A tryptophan on a strand, with a phenylalanine on a nearby loop, forms an aromatic patch among the many polar residues at this site on the Peptidase M15A C-terminal domain-containing protein.

The target sequence: MQLSKHFTLSEMEKSQTATRKGISNKAGSGEIKNLTDLCYEVLEPVRAKFEKPIIITSGYRSPELCEAIGSKSTSQHAKGQAVDFEIAGVSNLQVALWIQNNCNFDQLILEFWKAEDKEPNSGWVHCSYKEGSNRKQVLTYSGGKTYKNGLT

The starting minibinder, 91 residues long: DLNSDDHYNFENPSLDREELSEVLARLARLVDVGRYASYITRIRAYIDAGDFANAIYALLDMFSAAIKQETDPARARAIRREYKRFVRLLR

The two are predicted to dock like this:
């Protein structure tokens, strides 16, 4: 199912952990609507800006899958409201900075960001969109038990 | 914790004792074991005690130290590859 010009439902449902643990990961109609909003409000603008394919590393995560990865079943991924992605050859910081300044979003996180990483990104960009309730919250996670406010 | 946001907290970690032991073994083969002995001892103790959350935090710390310190290009690439592999197992 094509959600937008460049993004499919299949890539939003793909999960190596779900495959490894035998967990079904199929989005319902409400989650599909929310994923479509993410595509139009964030992913397609980002795709147009950087002119490179976006690699979706996680989109929809069923409540069971969320628990299997040590996440909460109340995660925005479980509502189809969040996506984790990267762009080969573009730093996650550059992508996140552009989103912060150019998109409507609820939460934007640089996940597992290492400023000293001299190779292509080891972590990803997490972005959520929640129609009518966007906080524009920006965080960085680099390990440990706490997140930093802002992009490093 | 911040709200219902998708923050990683490893209080119910997805990895078990065998998986965490394998990650530690892979990283230990890429570094000077003597230099990282305190990390290795601490991570092993967490794994043996079933404290997988702290094992993950300590592994992330060990990876950070190794990535910052390793200067040989081939070894540095191998460490970063294992870091990416480990991080991807947490999702």
């Amino acid at each position: 199912m094509q959600l937008s010009k460049h993004f499919t439902l299949s890539e939003m449902e793909k999960s190596q952990t779900a495959t490894r643990k035998g967990i079904s990961n199929k989005a319902g109609s409400g989650e599909i609507k929310n994923l479509t909003d993410l595509c139009y409000e964030v992913l397609e603008p980002v795709r147009a800006k950087f002119e490179k394919p976006i690699i979706i590393t996680s989109g929809y995560r069923s409540p069971e899958l969320c628990e299997a990865i040590g996440s909460k079943s109340t995660s925005q991924h479980a509502k189809g409201q969040a996506v984790d992605f990267e762009i080969a050859g573009v730093s996650n910081l550059q992508v996140a900075l552009w989103i912060q300044n150019n998109c409507n979003f609820d939460q934007l996180i640089l996940e597992f960001w290492k400023a000293e990483d001299k190779e292509p990104n080891s972590g990803w960009v997490h972005c959520s969109y929640k129609e009518g309730s966007n906080r524009k919250q920006v965080l960085t996670y680099s390990g440990g038990k706490t997140y930093k406010n802002g992009l490093t | 914790d911040l709200n219902s946001d998708d923050h990683y907290n490893f209080e119910n970690p997805s990895l078990d004792r065998e998986e965490l032991s394998e990650v530690l073994a892979r990283l230990a083969r890429l570094v000077d074991v003597g230099r990282y002995a305190s990390y290795i001892t601490r991570i092993r103790a967490y794994i043996d005690a079933g404290d997988f959350a702290n094992a993950i935090y300590a592994l992330l710390d060990m990876f950070s130290a190794a990535i910052k310190q390793e200067t040989d290009p081939a070894r540095a690439r191998a460490i970063r590859r294992e870091y990416k592999r480990f991080v991807r197992l947490l999702r």

All structures here are models, and every effect on binding is an estimate that no experiment has tested. Each trial makes substitutions in the template, meaning the best binder so far.

What happens with D6Q/H7Y, in the binder's N-terminal loop? Predicted affinity stays about the same, and so does the template. D6 has a salt bridge with target R61 and a hydrogen bond to target S75, whereas Q6 only grazes target Y147. Position 7 moves from target Y147 to K145 as the binder shifts. New packing of binder Y8 against target Y141 and Y147 may offset the losses.

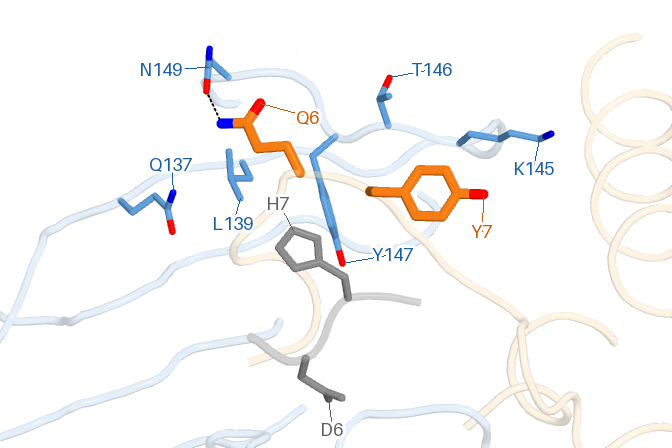
D6Q/H7Y near target K145 and Y147, with the old binder laid onto the new pose, old side chains in gray, new ones in orange and target residues in blue. Here and below, any dashes link polar atoms that lie close in one sampled model; the text goes by what most predictions agree on, which may be fewer bonds.

Does K84R, in helix 4, make a difference? Predicted affinity hardly moves, and K84 stays. Both side chains form a salt bridge with target E86 and a hydrogen bond to the backbone of target N121, although arginine gives up contact with target S122. Either positive group seems to serve.

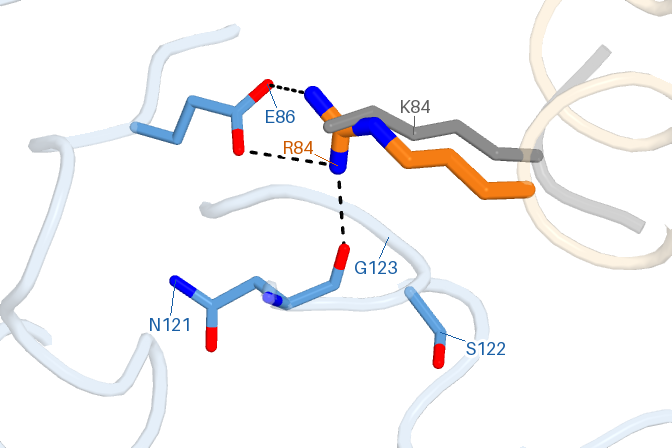
K84R beside target E86, N121 and S122.

What about R91Q, at the binder's C-terminus? Predicted affinity is far higher, and this variant becomes the template. Arginine hydrogen-bonds to target T17 through its backbone and to target T57, while lying against target W124. Glutamine loses the first contact, keeps the others, and adds a hydrogen bond to target D84 and packing against target S58. A shorter, neutral amide that can both donate and accept hydrogen bonds probably fits these strands better.

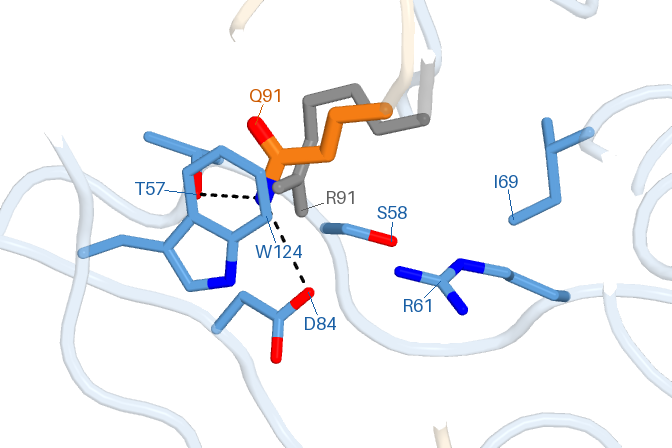
R91Q among target T57, S58, D84 and W124.

How does the N-terminal loop respond to D6H/S14A? Predicted affinity is essentially unchanged, so neither is kept. In the current model D6 hydrogen-bonds to target H126, while histidine instead rests against target I109 and Y147. A14 lacks serine's hydroxyl, yet its backbone bonds to target R20 and K21, and it touches target I69. The exchanges appear roughly even.

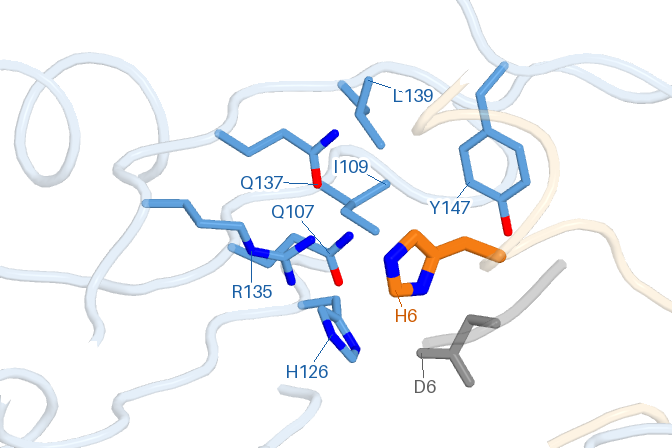
D6H with target I109, H126 and Y147.

What follows from Y57G/Y83M, in helices 3 and 4? Predicted affinity falls steeply, and the template stands. Glycine has no side chain to replace the ring that lies against target G144 and K145. Methionine retains contact with target S122 but loses Y83's packing against target F112 and K114, along with its hydrogen bond to the F112 backbone. The binder also shifts, and either substitution could be responsible.

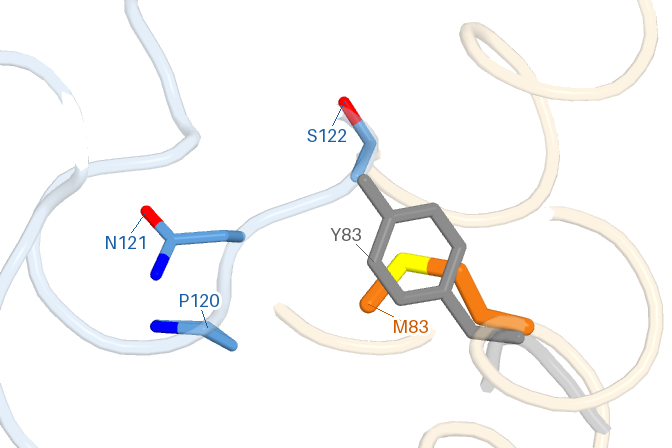
Y83M near target P120, N121 and S122, with the old binder laid onto the new pose.

How does D1N/L90K, at opposite ends of the chain, fare? It is set aside, as predicted affinity is lower. Position 1 has little to do with the target in either form. In helix 4, L90 lies against target F112, whereas lysine hydrogen-bonds to the backbone of target I69. Trading a nonpolar contact for a polar one is the likelier cause, though it is not tested alone.

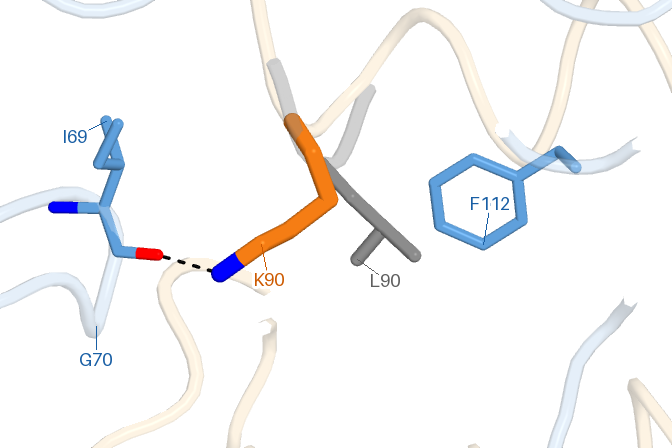
L90K with target I69, G70 and F112.

Does N3Q/S64D change anything? Predicted affinity holds level, and the template is retained. In the N-terminal loop, N3 only brushes target R135, while Q3 makes a backbone hydrogen bond to target Q107. In helix 3, serine's hydrogen bond to target K114 becomes a salt bridge. The cost of taking water away from charged groups may cancel the added attraction.

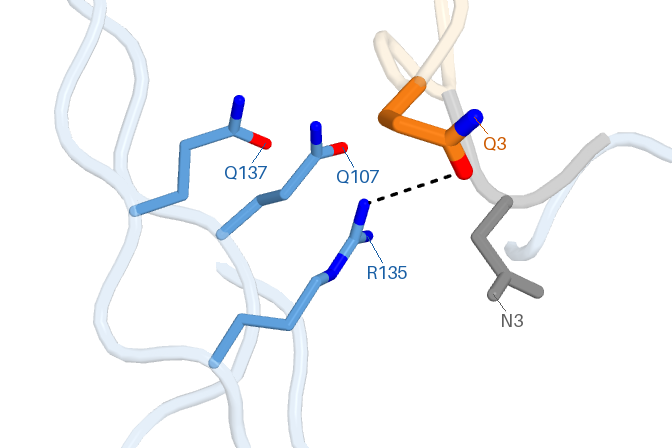
N3Q near target Q107 and R135, with the old binder laid onto the new pose.

What would you expect of Y8E/L60F? Predicted affinity is much lower, and both are dropped. The ring of loop residue Y8 sits against target F112 and W124, but glutamate finds no lasting partner. In helix 3, F60 keeps leucine's contact with target F112 and loses that with target G143. Binder Y83 also parts from target F112. Charge plausibly suits this aromatic patch poorly, although the bulkier F60 may contribute.

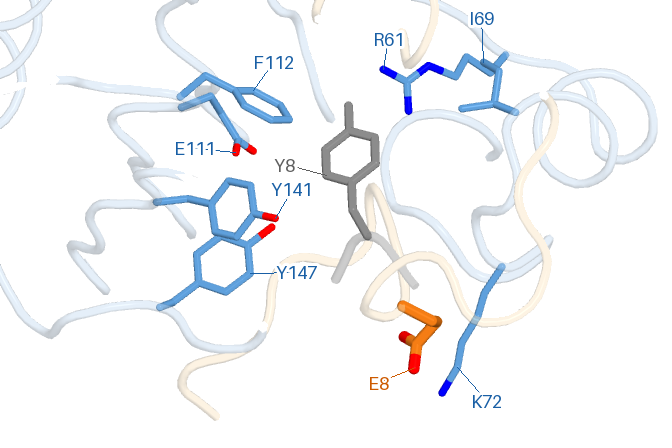
Y8E with target E111, F112, Y141 and Y147.

And D6Q/K84Y? Predicted affinity falls, leaving the template as it is. Q6 gives up the hydrogen bonds to target H126 and Y147. Y84 lies along target P120, N121 and S122 and keeps the bond to the N121 backbone, but cannot form a salt bridge with target E86. Since D6Q is tolerated in an earlier pairing, suspicion leans toward the missing positive charge.

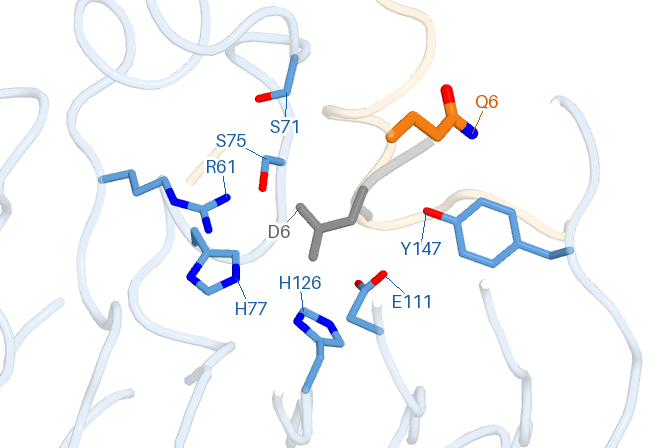
D6Q near target R61, S75, H126 and Y147.

Where does L60Y/V87E lead? To lower predicted affinity, so it is not carried forward. Y60 still touches target F112. In helix 4, valine lies against target F112 and W124, while glutamate leaves both for the backbone of target G123. The binder shifts, and its S64 and Y83 lose hydrogen bonds. This again suggests that a carboxylate is unwelcome at the aromatic patch, but again a ring at position 60 comes with it.

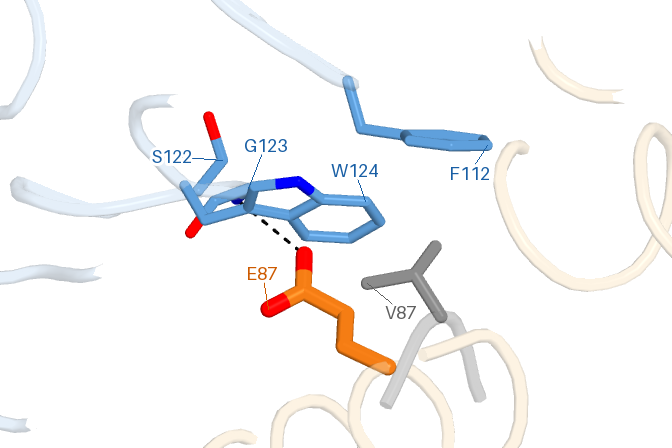
V87E beside target F112, G123 and W124.

What does N9R/P13T do in the N-terminal loop? Predicted affinity rises, and both join the template. N9 only skims target G70, whereas R9 forms a backbone-to-backbone hydrogen bond with it. T13, like proline, makes only glancing contact near target A68. Elsewhere, binder D5 meets target T74, binder N12 hydrogen-bonds to target E67, and binder S14 leans on target K21. The loop may settle better as a whole, with neither substitution separately credited.

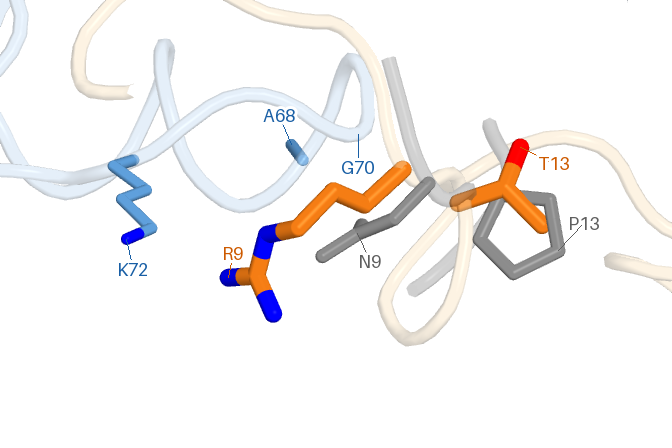
N9R/P13T near target A68, G70 and K72.

How does R80H, in helix 4, compare? Its predicted affinity is lower, so R80 remains. Arginine forms a salt bridge with target D117, hydrogen-bonds to the backbone of target E116 and touches target P120. Histidine scarcely reaches this loop, probably because it is shorter and mostly uncharged. Some contacts of binder D6 and F10 disappear too.

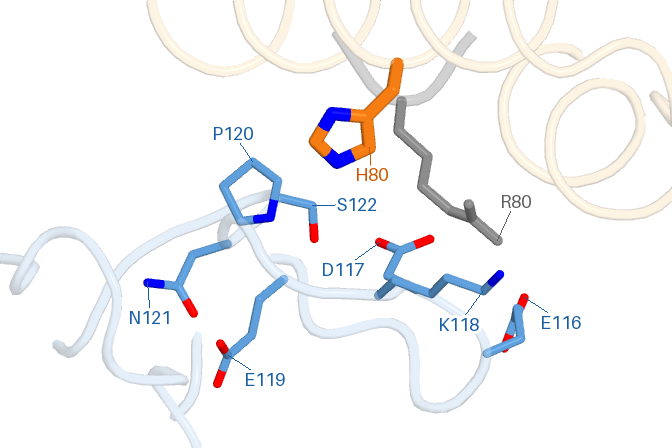
R80H alongside target E116, D117 and P120.

What comes of Y57F/R88D? Predicted affinity falls sharply, and the pair is discarded. The variant cannot be placed reliably on the target, so no new contacts explain the result. In the template, Y57 rests against target G144 and K145, and R88 in helix 4 forms a salt bridge with target E86. Aspartate could repel that glutamate, but the lost tyrosine hydroxyl cannot be ruled out.

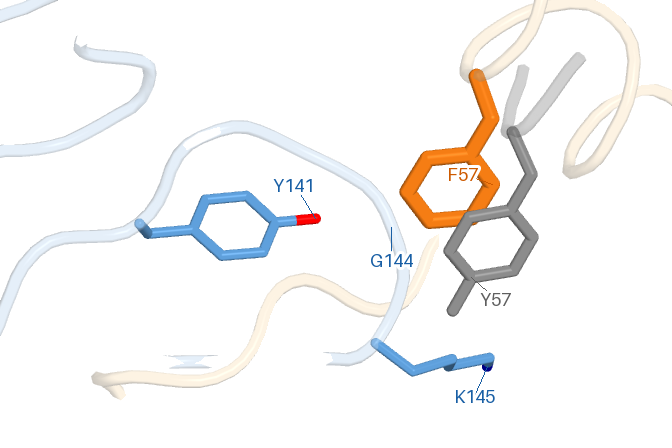
Y57F with target Y141, G144 and K145.

What is the effect of R81V/Q91S? Predicted affinity is lower, and the template holds. R81 in helix 4 only brushes target P120, and valine makes no stable contact. S91 still touches target W124 and gains a backbone bond to target T17, but loses glutamine's hydrogen bonds to target T57 and D84. Serine is probably too short to bridge them, though binder R80 also loses its salt bridge.

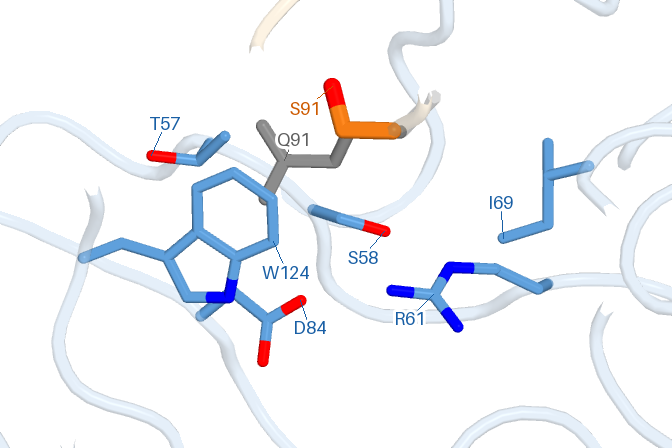
Q91S among target T57, D84 and W124.

How does S64D/L90F turn out? Predicted affinity is higher, and the template takes both. D64 again replaces a hydrogen bond to target K114 with a salt bridge, while F90 offers target F112 an aromatic ring in place of leucine. The level result of N3Q/S64D hints that F90 matters more, but that trial has a different template and partner substitution.

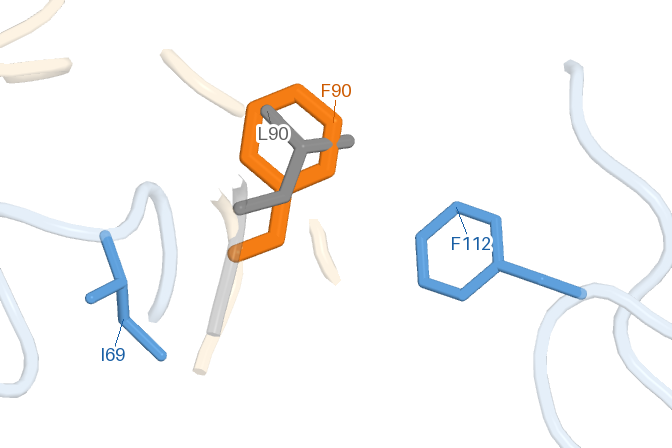
L90F beside target I69 and F112.

This variant is the best overall. It carries N9R/P13T/S64D/L90F/Q91 in place of the original residues, the last from R91Q, and its interface is confidently modeled, with predicted affinity far higher than at the start.

Its sequence: DLNSDDHYRFENTSLDREELSEVLARLARLVDVGRYASYITRIRAYIDAGDFANAIYALLDMFDAAIKQETDPARARAIRREYKRFVRLFQ

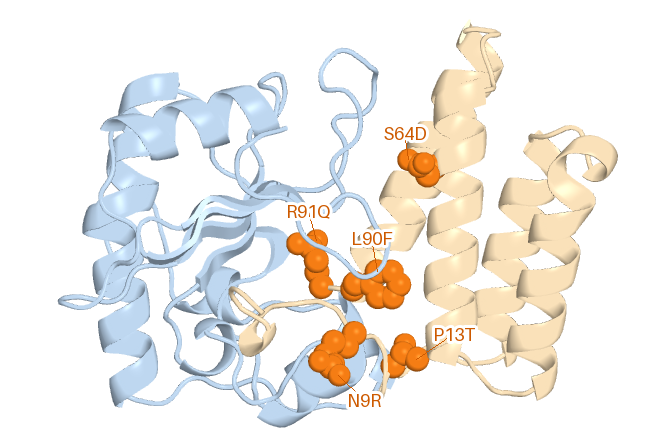
The whole final complex, with the target in pale blue, the binder in pale orange and the side chains that differ from the start as orange spheres.

What, then, does this target want from a binder? The predictions favor nonpolar and aromatic side chains around target F112 and W124, supplied by binder Y8, L60, Y83, V87 and F90, with binder Y57 against target G144 and K145. At position 91 they favor glutamine, which reaches target T57 and D84 and gives the clearest gain from a single substitution.

Around that core they favor complementary charge: lysine or arginine at 84 and arginine at 88 facing target E86, and arginine at 80 along the loop bearing target D117. Serine or aspartate at 64 can meet target K114. The N-terminal loop tolerates some variation at 6, 7 and 14, and does better with R9 and T13 together.

The predictions argue against histidine at 80 and, on the less certain evidence of paired substitutions, against charge at 8, 87 or 90, an acid at 88, tyrosine at 84, serine at 91, rings at 60, and removing the rings at 57 and 83 together.